# Fitting an antibody to a Sphingomonadaceae monooxygenase

Let's begin with the surface our antibody covers: a helical stretch bearing acidic side chains, a hydrophobic patch where helix gives way to loop, and a strand with more acidic residues. It belongs to an antibiotic biosynthesis monooxygenase from Sphingomonadaceae.

Here is the target: MKIVIARAQVISDMREVFVGAAGACVAATRREPGCLAYDMYESLTEPGVFVAVEQWESEVAIDAHFLLPHTAAFLETAARCVTTPPLIEEYEASERRVR

And here is the starting antibody Fv: VH: QVQLVESGGGLVKPGGSLRLSCAASGFDISNHSMNWVRQAPGKGLEWVGRISRDSGTVTTDHAAPVKGRFAISRDDSENTLYLQMNSLKTEDTAVYYCTTKLRDYVFLLMIFKFVWGQGTMVTVSS VL: DIQMTQSPSSLSASVGDRVTITCRAGQSVDMLLNWYQQKPGKAPKLLIYAATKLQSGVPSRFSGSGSGTDFTLTISSLQREDFATYYCQQFYKNYSFGGGTKVEIK

I label binder residues HC or LC, for heavy or light chain, and unlabelled residues are the target's. Numbering is sequential along each chain. Every structure and effect on binding here comes from computation, not experiment. Each design is built on, and compared with, the best so far, which I call the reference.

## 1. HC R103L and F107N, LC L32Y and A50D

HC Arg103 forms salt bridges with Glu59, Asp63 and Glu90, and HC Phe107 rests on Ala79, Val82 and Pro85. LC Leu32 touches Asp63, and LC Ala50 touches Leu67.

Introduced into the starting antibody, these edits produce a predicted loss in binding. No reliable pose emerges, so I can only infer a cause: leucine cannot pair with those acidic residues, and asparagine suits a hydrophobic patch poorly.

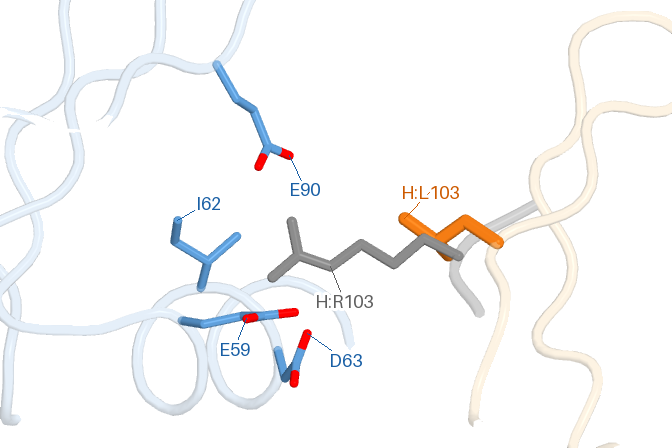
HC R103L is overlaid on the earlier pose near Glu59, Asp63 and Glu90, with the old side chain gray, the new orange and target residues blue. These views use one predicted model apiece and draw its polar contacts as dashes; a bond that most other predictions lack is treated as absent in the text.

## 2. HC S55A, L108R and F112W, LC L32Y

HC Ser55 lies against Glu92, HC Leu108 against Ala78, Ala79 and Pro86, and HC Phe112 against Asp63 and Leu67. LC Leu32 also meets Asp63.

The computed outcome for engagement of the target is a loss. The new contacts are uncertain, but putting arginine's charge among nonpolar residues is a plausible cost.

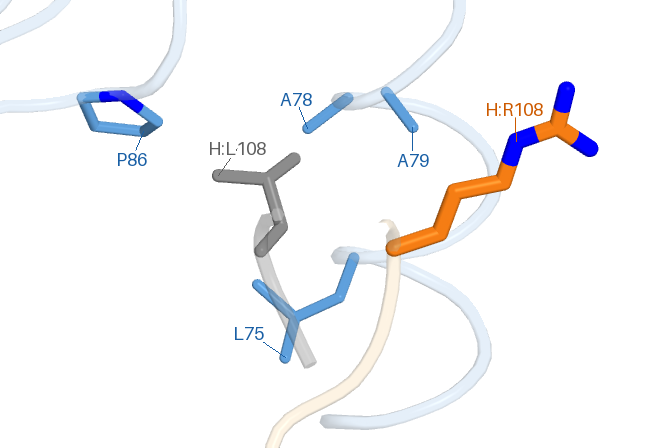
HC L108R is overlaid on the earlier pose beside Leu75, Ala78, Ala79 and Pro86.

## 3. HC R53N and R103Y

HC Arg53 sits near the like charge of Lys2, while HC Arg103 faces the acidic cluster.

All told, this variant is predicted to bind more weakly. It cannot be placed with confidence, but I suspect that losing the salt bridges outweighs any relief from repulsion.

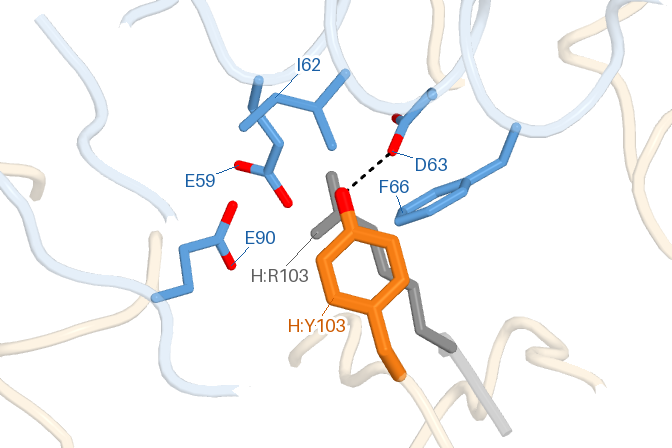
HC R103Y appears with Glu59, Asp63, Phe66 and Glu90.

## 4. HC L108D and F112W, LC D30Y and Y92L

HC Leu108 occupies the hydrophobic patch, and HC Phe112 covers Asp63 and Leu67. LC Asp30 grazes Ala64, and LC Tyr92 leans on Val60.

With these edits, the modelled binder holds the target less firmly. Its position is unresolved. Aspartate, like arginine earlier, would probably pay to shed its water against that patch.

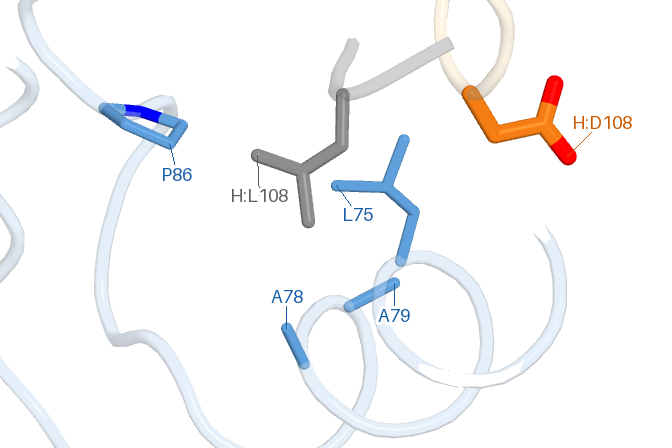
HC L108D is overlaid on the earlier pose near Leu75, Ala78, Ala79 and Pro86.

## 5. HC R53Y, S55H and F112G, LC Y92W

HC Arg53 neighbours Lys2, HC Ser55 meets Glu92, HC Phe112 covers Asp63 and Leu67, and LC Tyr92 contacts Val60.

These edits are expected to leave the antibody binding less tightly. We have no dependable contacts to inspect, though glycine removes a whole aromatic side chain and may loosen the loop.

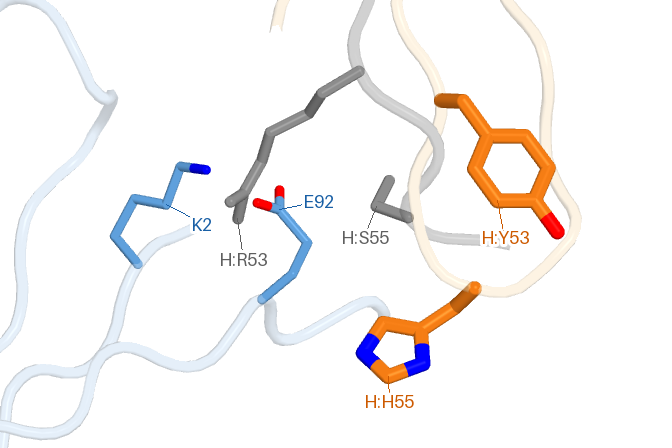
HC R53Y and S55H are overlaid on the earlier pose beside Lys2 and Glu92.

## 6. HC S55D and M110V

HC Ser55, in CDR-H2, rests against Glu92. HC Met110, in CDR-H3, rests against Phe66.

The predicted effect on binding is strongly positive, and this design becomes the reference. HC Asp55 hydrogen-bonds to the backbone of Met1 and makes a backbone hydrogen bond with Glu92, despite their like charges. HC Val110 keeps the Phe66 contact. Elsewhere, HC Lys101 settles against Asp63, HC Arg103 trades packing against Glu59 for Phe66, and HC Arg53 is no longer close to Lys2. The hydrogen bonds may anchor CDR-H2, but we cannot separate the two edits.

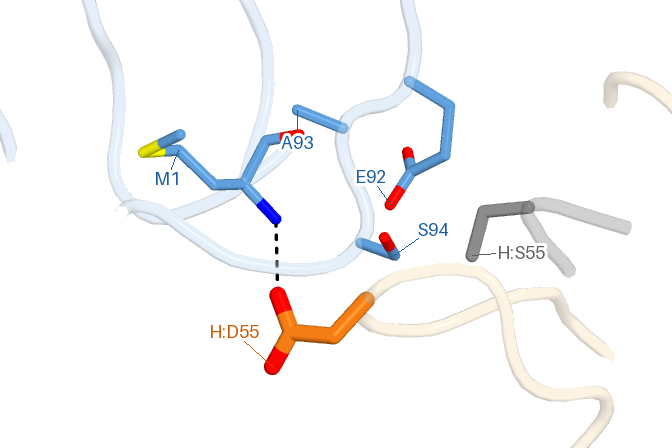
HC S55D appears with Met1, Glu92, Ala93 and Ser94, the old binder overlaid on the new pose.

## 7. HC R53A, Y105M, F107L and F112R

HC Arg53 now touches Glu92. HC Tyr105 contacts Phe66 and Ile88 and hydrogen-bonds to Glu90. HC Phe107 spans the hydrophobic patch, and HC Phe112 covers Asp63 and Leu67.

Introduced into the reference, these edits produce a large predicted loss in binding. No clear pose results, perhaps because removing three aromatic rings strips away much of the packing surface of CDR-H3.

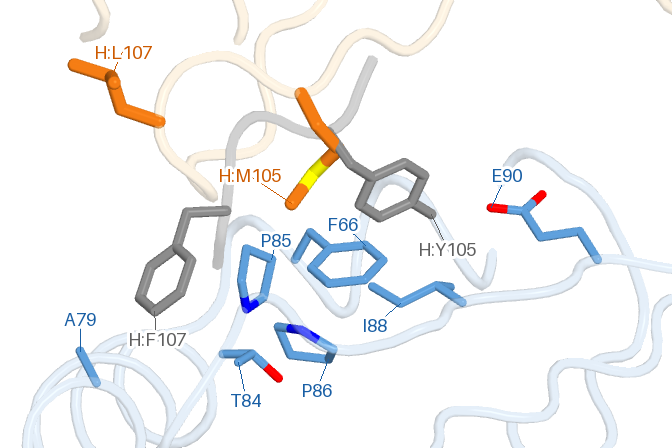
HC F107L and Y105M are overlaid on the earlier pose near Phe66, Pro85, Ile88 and Glu90.

## 8. HC G56L, K101E, F107T and V110H

HC Gly56 brushes Glu92, Ala93 and Ser94, and HC Lys101 forms salt bridges with Glu59 and Asp63. HC Phe107 sits on the patch, and HC Val110 on Phe66.

The computed outcome for engagement is a large loss, with no trustworthy geometry. Charge reversal is one suspect, since glutamate would repel the lysine's former partners.

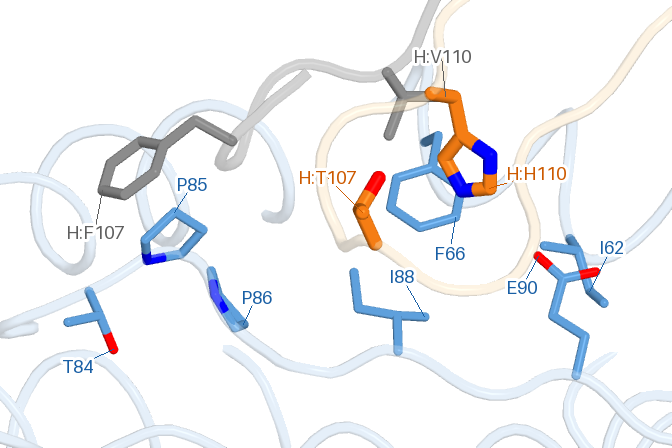
HC F107T and V110H are overlaid on the earlier pose near Phe66, Thr84, Pro85 and Pro86.

## 9. HC R103K, LC L32W

HC Arg103 bridges Glu59, Asp63 and Glu90 while lying along Ile62 and Phe66. LC Leu32 touches Asp63.

All told, this variant is predicted to bind far more weakly, and its placement is uncertain. Lysine keeps the charge but lacks arginine's broad guanidinium group, which may be needed to reach several partners. The bulky tryptophan could also be responsible.

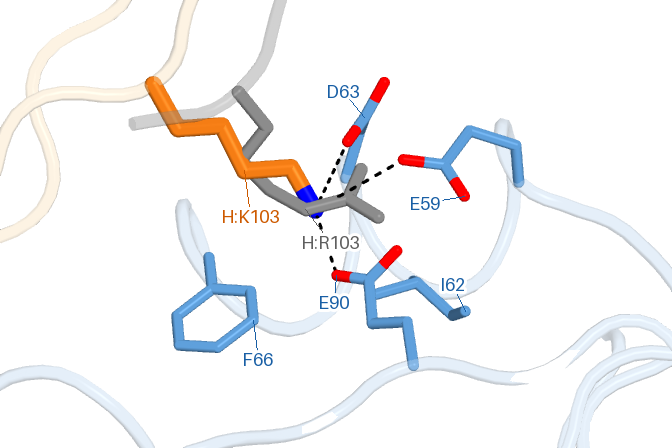
HC R103K is shown among Glu59, Ile62, Asp63, Phe66 and Glu90.

## 10. HC L108F, LC M31K, F91W and Y92L

HC Leu108 contacts Ala78, Ala79 and Pro86. LC Met31 touches Leu67, LC Phe91 skims Val60 and Asp63, and LC Tyr92 leans on Val60.

With these edits, the modelled binder holds the target more firmly, and all four pass into the reference. HC Phe108 keeps the leucine's partners and adds Leu75 and Val82, while LC Trp91 presses against Asp63 and Leu67. LC Lys31 makes no lasting contact, and LC Leu92 only grazes Val60. The larger rings plausibly fill the interface better, though neither is tested alone.

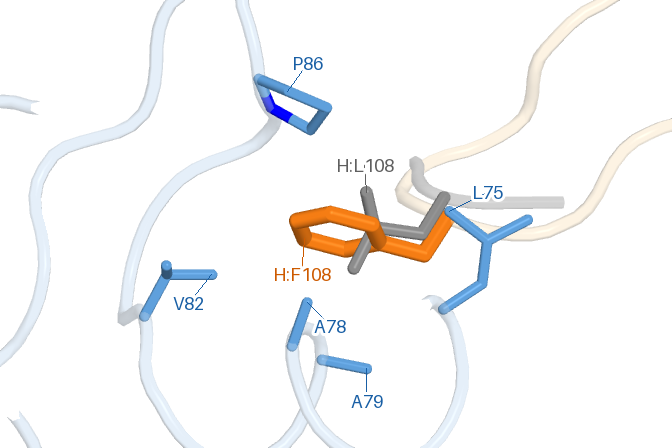
HC L108F appears with Leu75, Ala78, Ala79, Val82 and Pro86.

## 11. HC D55T, V110A and F112T, LC K53A

HC Asp55 hydrogen-bonds to Met1 and Glu92, and HC Val110 meets Phe66. HC Phe112 covers Asp63 and shares Leu67 with LC Lys53.

These edits are expected to leave the antibody binding much less tightly. HC Thr55 touches Glu92 without either hydrogen bond, and HC Gly56 loses its own backbone bond there. HC Ala110 still reaches Phe66, but HC Thr112 scarcely meets Asp63, and it, LC Ala53 and LC Trp91 all let go of Leu67. Two regions seem to loosen together.

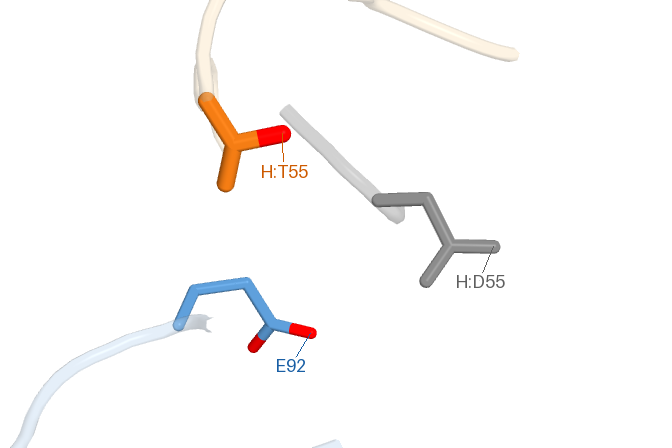
HC D55T appears beside Glu92, the old binder overlaid on the new pose.

## 12. HC K101F, F108L and V110L, LC A50D

HC Lys101 pairs with Glu59 and Asp63, HC Phe108 fills the patch, HC Val110 touches Phe66, and LC Ala50 touches Leu67.

The predicted effect on binding is strongly negative, and the pose is ill defined. Likely costs include the missing salt bridges, thinner coverage of the patch and a charge beside Leu67.

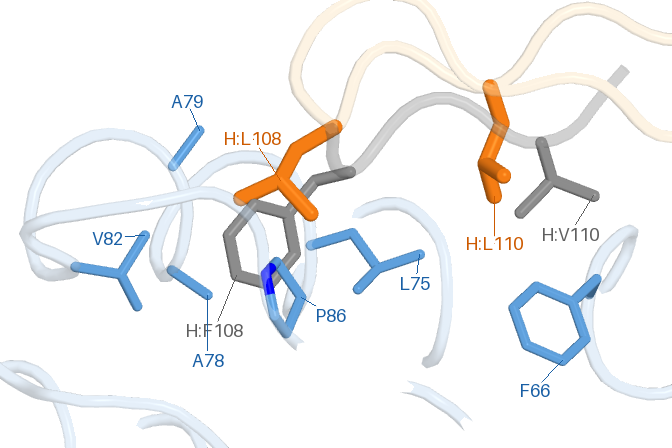
HC F108L and V110L are shown with Phe66, Leu75, Val82 and Pro86.

## 13. HC D54L, G56P and F112P, LC L92M

HC Asp54 grazes Glu92, with which HC Gly56 makes a backbone hydrogen bond. HC Phe112 covers Asp63 and Leu67, and LC Leu92 brushes Val60.

Introduced into the reference, these edits produce a large computed loss in binding. No convincing complex emerges. Proline restricts the backbone and has no amide hydrogen to donate, so it may disrupt both HC loops.

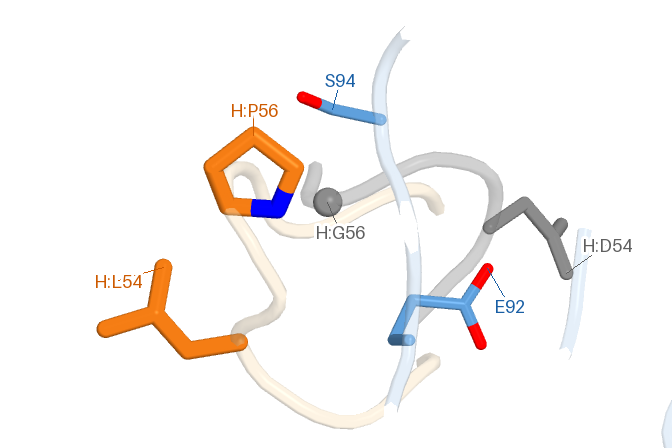
HC G56P and D54L appear with Glu92 and Ser94.

## 14. HC D55R, R103Q, F107I and F112Y

HC Asp55 bonds to Met1 and Glu92, and HC Arg103 engages the acidic cluster. HC Phe107 lies on the patch, and HC Phe112 on Asp63 and Leu67.

The predicted outcome for engagement is a large loss. The contacts cannot be read reliably, but glutamine forms no salt bridges, and arginine probably cannot reproduce the aspartate's bond to Met1.

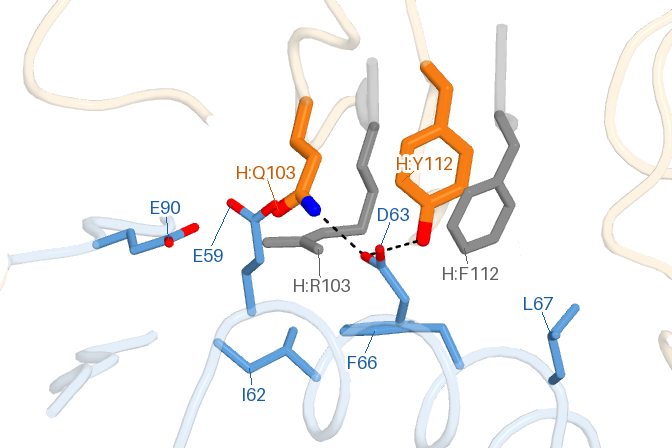
HC R103Q and F112Y are shown with Glu59, Asp63, Leu67 and Glu90.

## 15. HC D55N, Y105T and F107L, LC A50P

HC Asp55 holds Met1 and Glu92, and HC Tyr105 reaches Phe66, Ile88 and Glu90. HC Phe107 covers Ala79, Val82, Thr84 and Pro85, and LC Ala50 meets Leu67.

All told, this variant is predicted to bind far more weakly. Its geometry is unsettled. As in design 7, losing the rings at HC 105 and 107 may contribute.

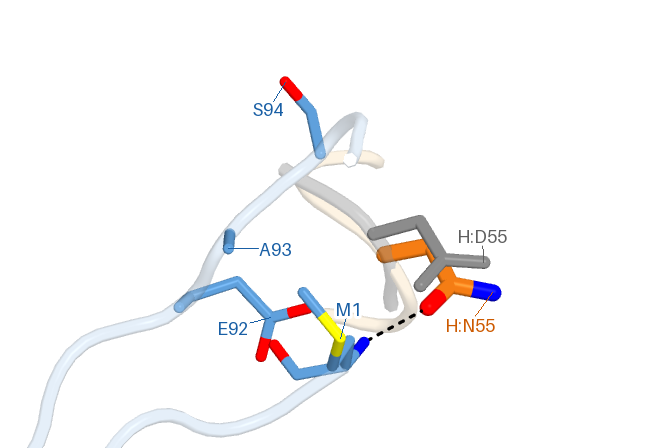
HC D55N appears with Met1, Glu92, Ala93 and Ser94.

## 16. HC D54N and F112L

HC Asp54 only skims Glu92, while HC Phe112 lies across Asp63 and Leu67.

With these edits, the modelled binder holds the target less firmly. HC Asn54 brushes Met1 and Glu92, and HC Gly56 loses its backbone bond. HC Leu112 grazes Asp63 and misses Leu67. Either the lost bond or the shorter reach could explain the result.

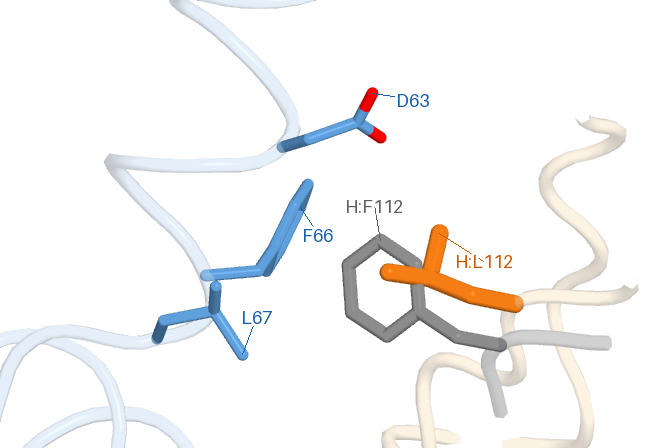
HC F112L is shown with Asp63, Phe66 and Leu67.

## What this target wants

The best overall is design 10, predicted to bind far better than the start, with a confidently modelled interface. It carries HC S55D, L108F and M110V with LC M31K, F91W and Y92L.

Here is its sequence: VH: QVQLVESGGGLVKPGGSLRLSCAASGFDISNHSMNWVRQAPGKGLEWVGRISRDDGTVTTDHAAPVKGRFAISRDDSENTLYLQMNSLKTEDTAVYYCTTKLRDYVFFLVIFKFVWGQGTMVTVSS VL: DIQMTQSPSSLSASVGDRVTITCRAGQSVDKLLNWYQQKPGKAPKLLIYAATKLQSGVPSRFSGSGSGTDFTLTISSLQREDFATYYCQQWLKNYSFGGGTKVEIK

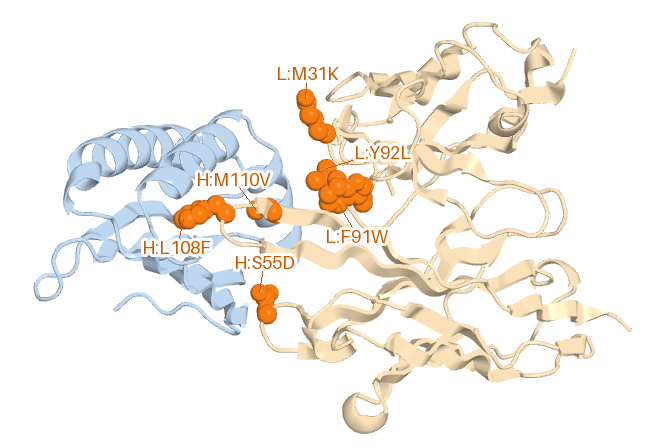
The final complex shows the target pale blue, the binder pale orange and side chains that differ from the start as orange spheres.

Because edits always come in groups, the lesson for each position is an inference. The predictions favor positive charge facing the acidic cluster of Glu59, Asp63 and Glu90, supplied by HC Lys101 and HC Arg103. They favor aromatic rings around it: HC Tyr105 at Phe66 and Ile88, HC Phe107 and HC Phe108 on the hydrophobic patch, and HC Phe112 and LC Trp91 over Asp63 and Leu67. A compact valine suffices at HC 110, while HC Asp55 and HC Gly56 provide hydrogen bonds at the strands.

Designs fare worse in the predictions when they remove those positive charges, replace HC Arg103 even with lysine, shrink the rings, put charge at HC 108 or LC 50, or introduce proline into the contacting loops.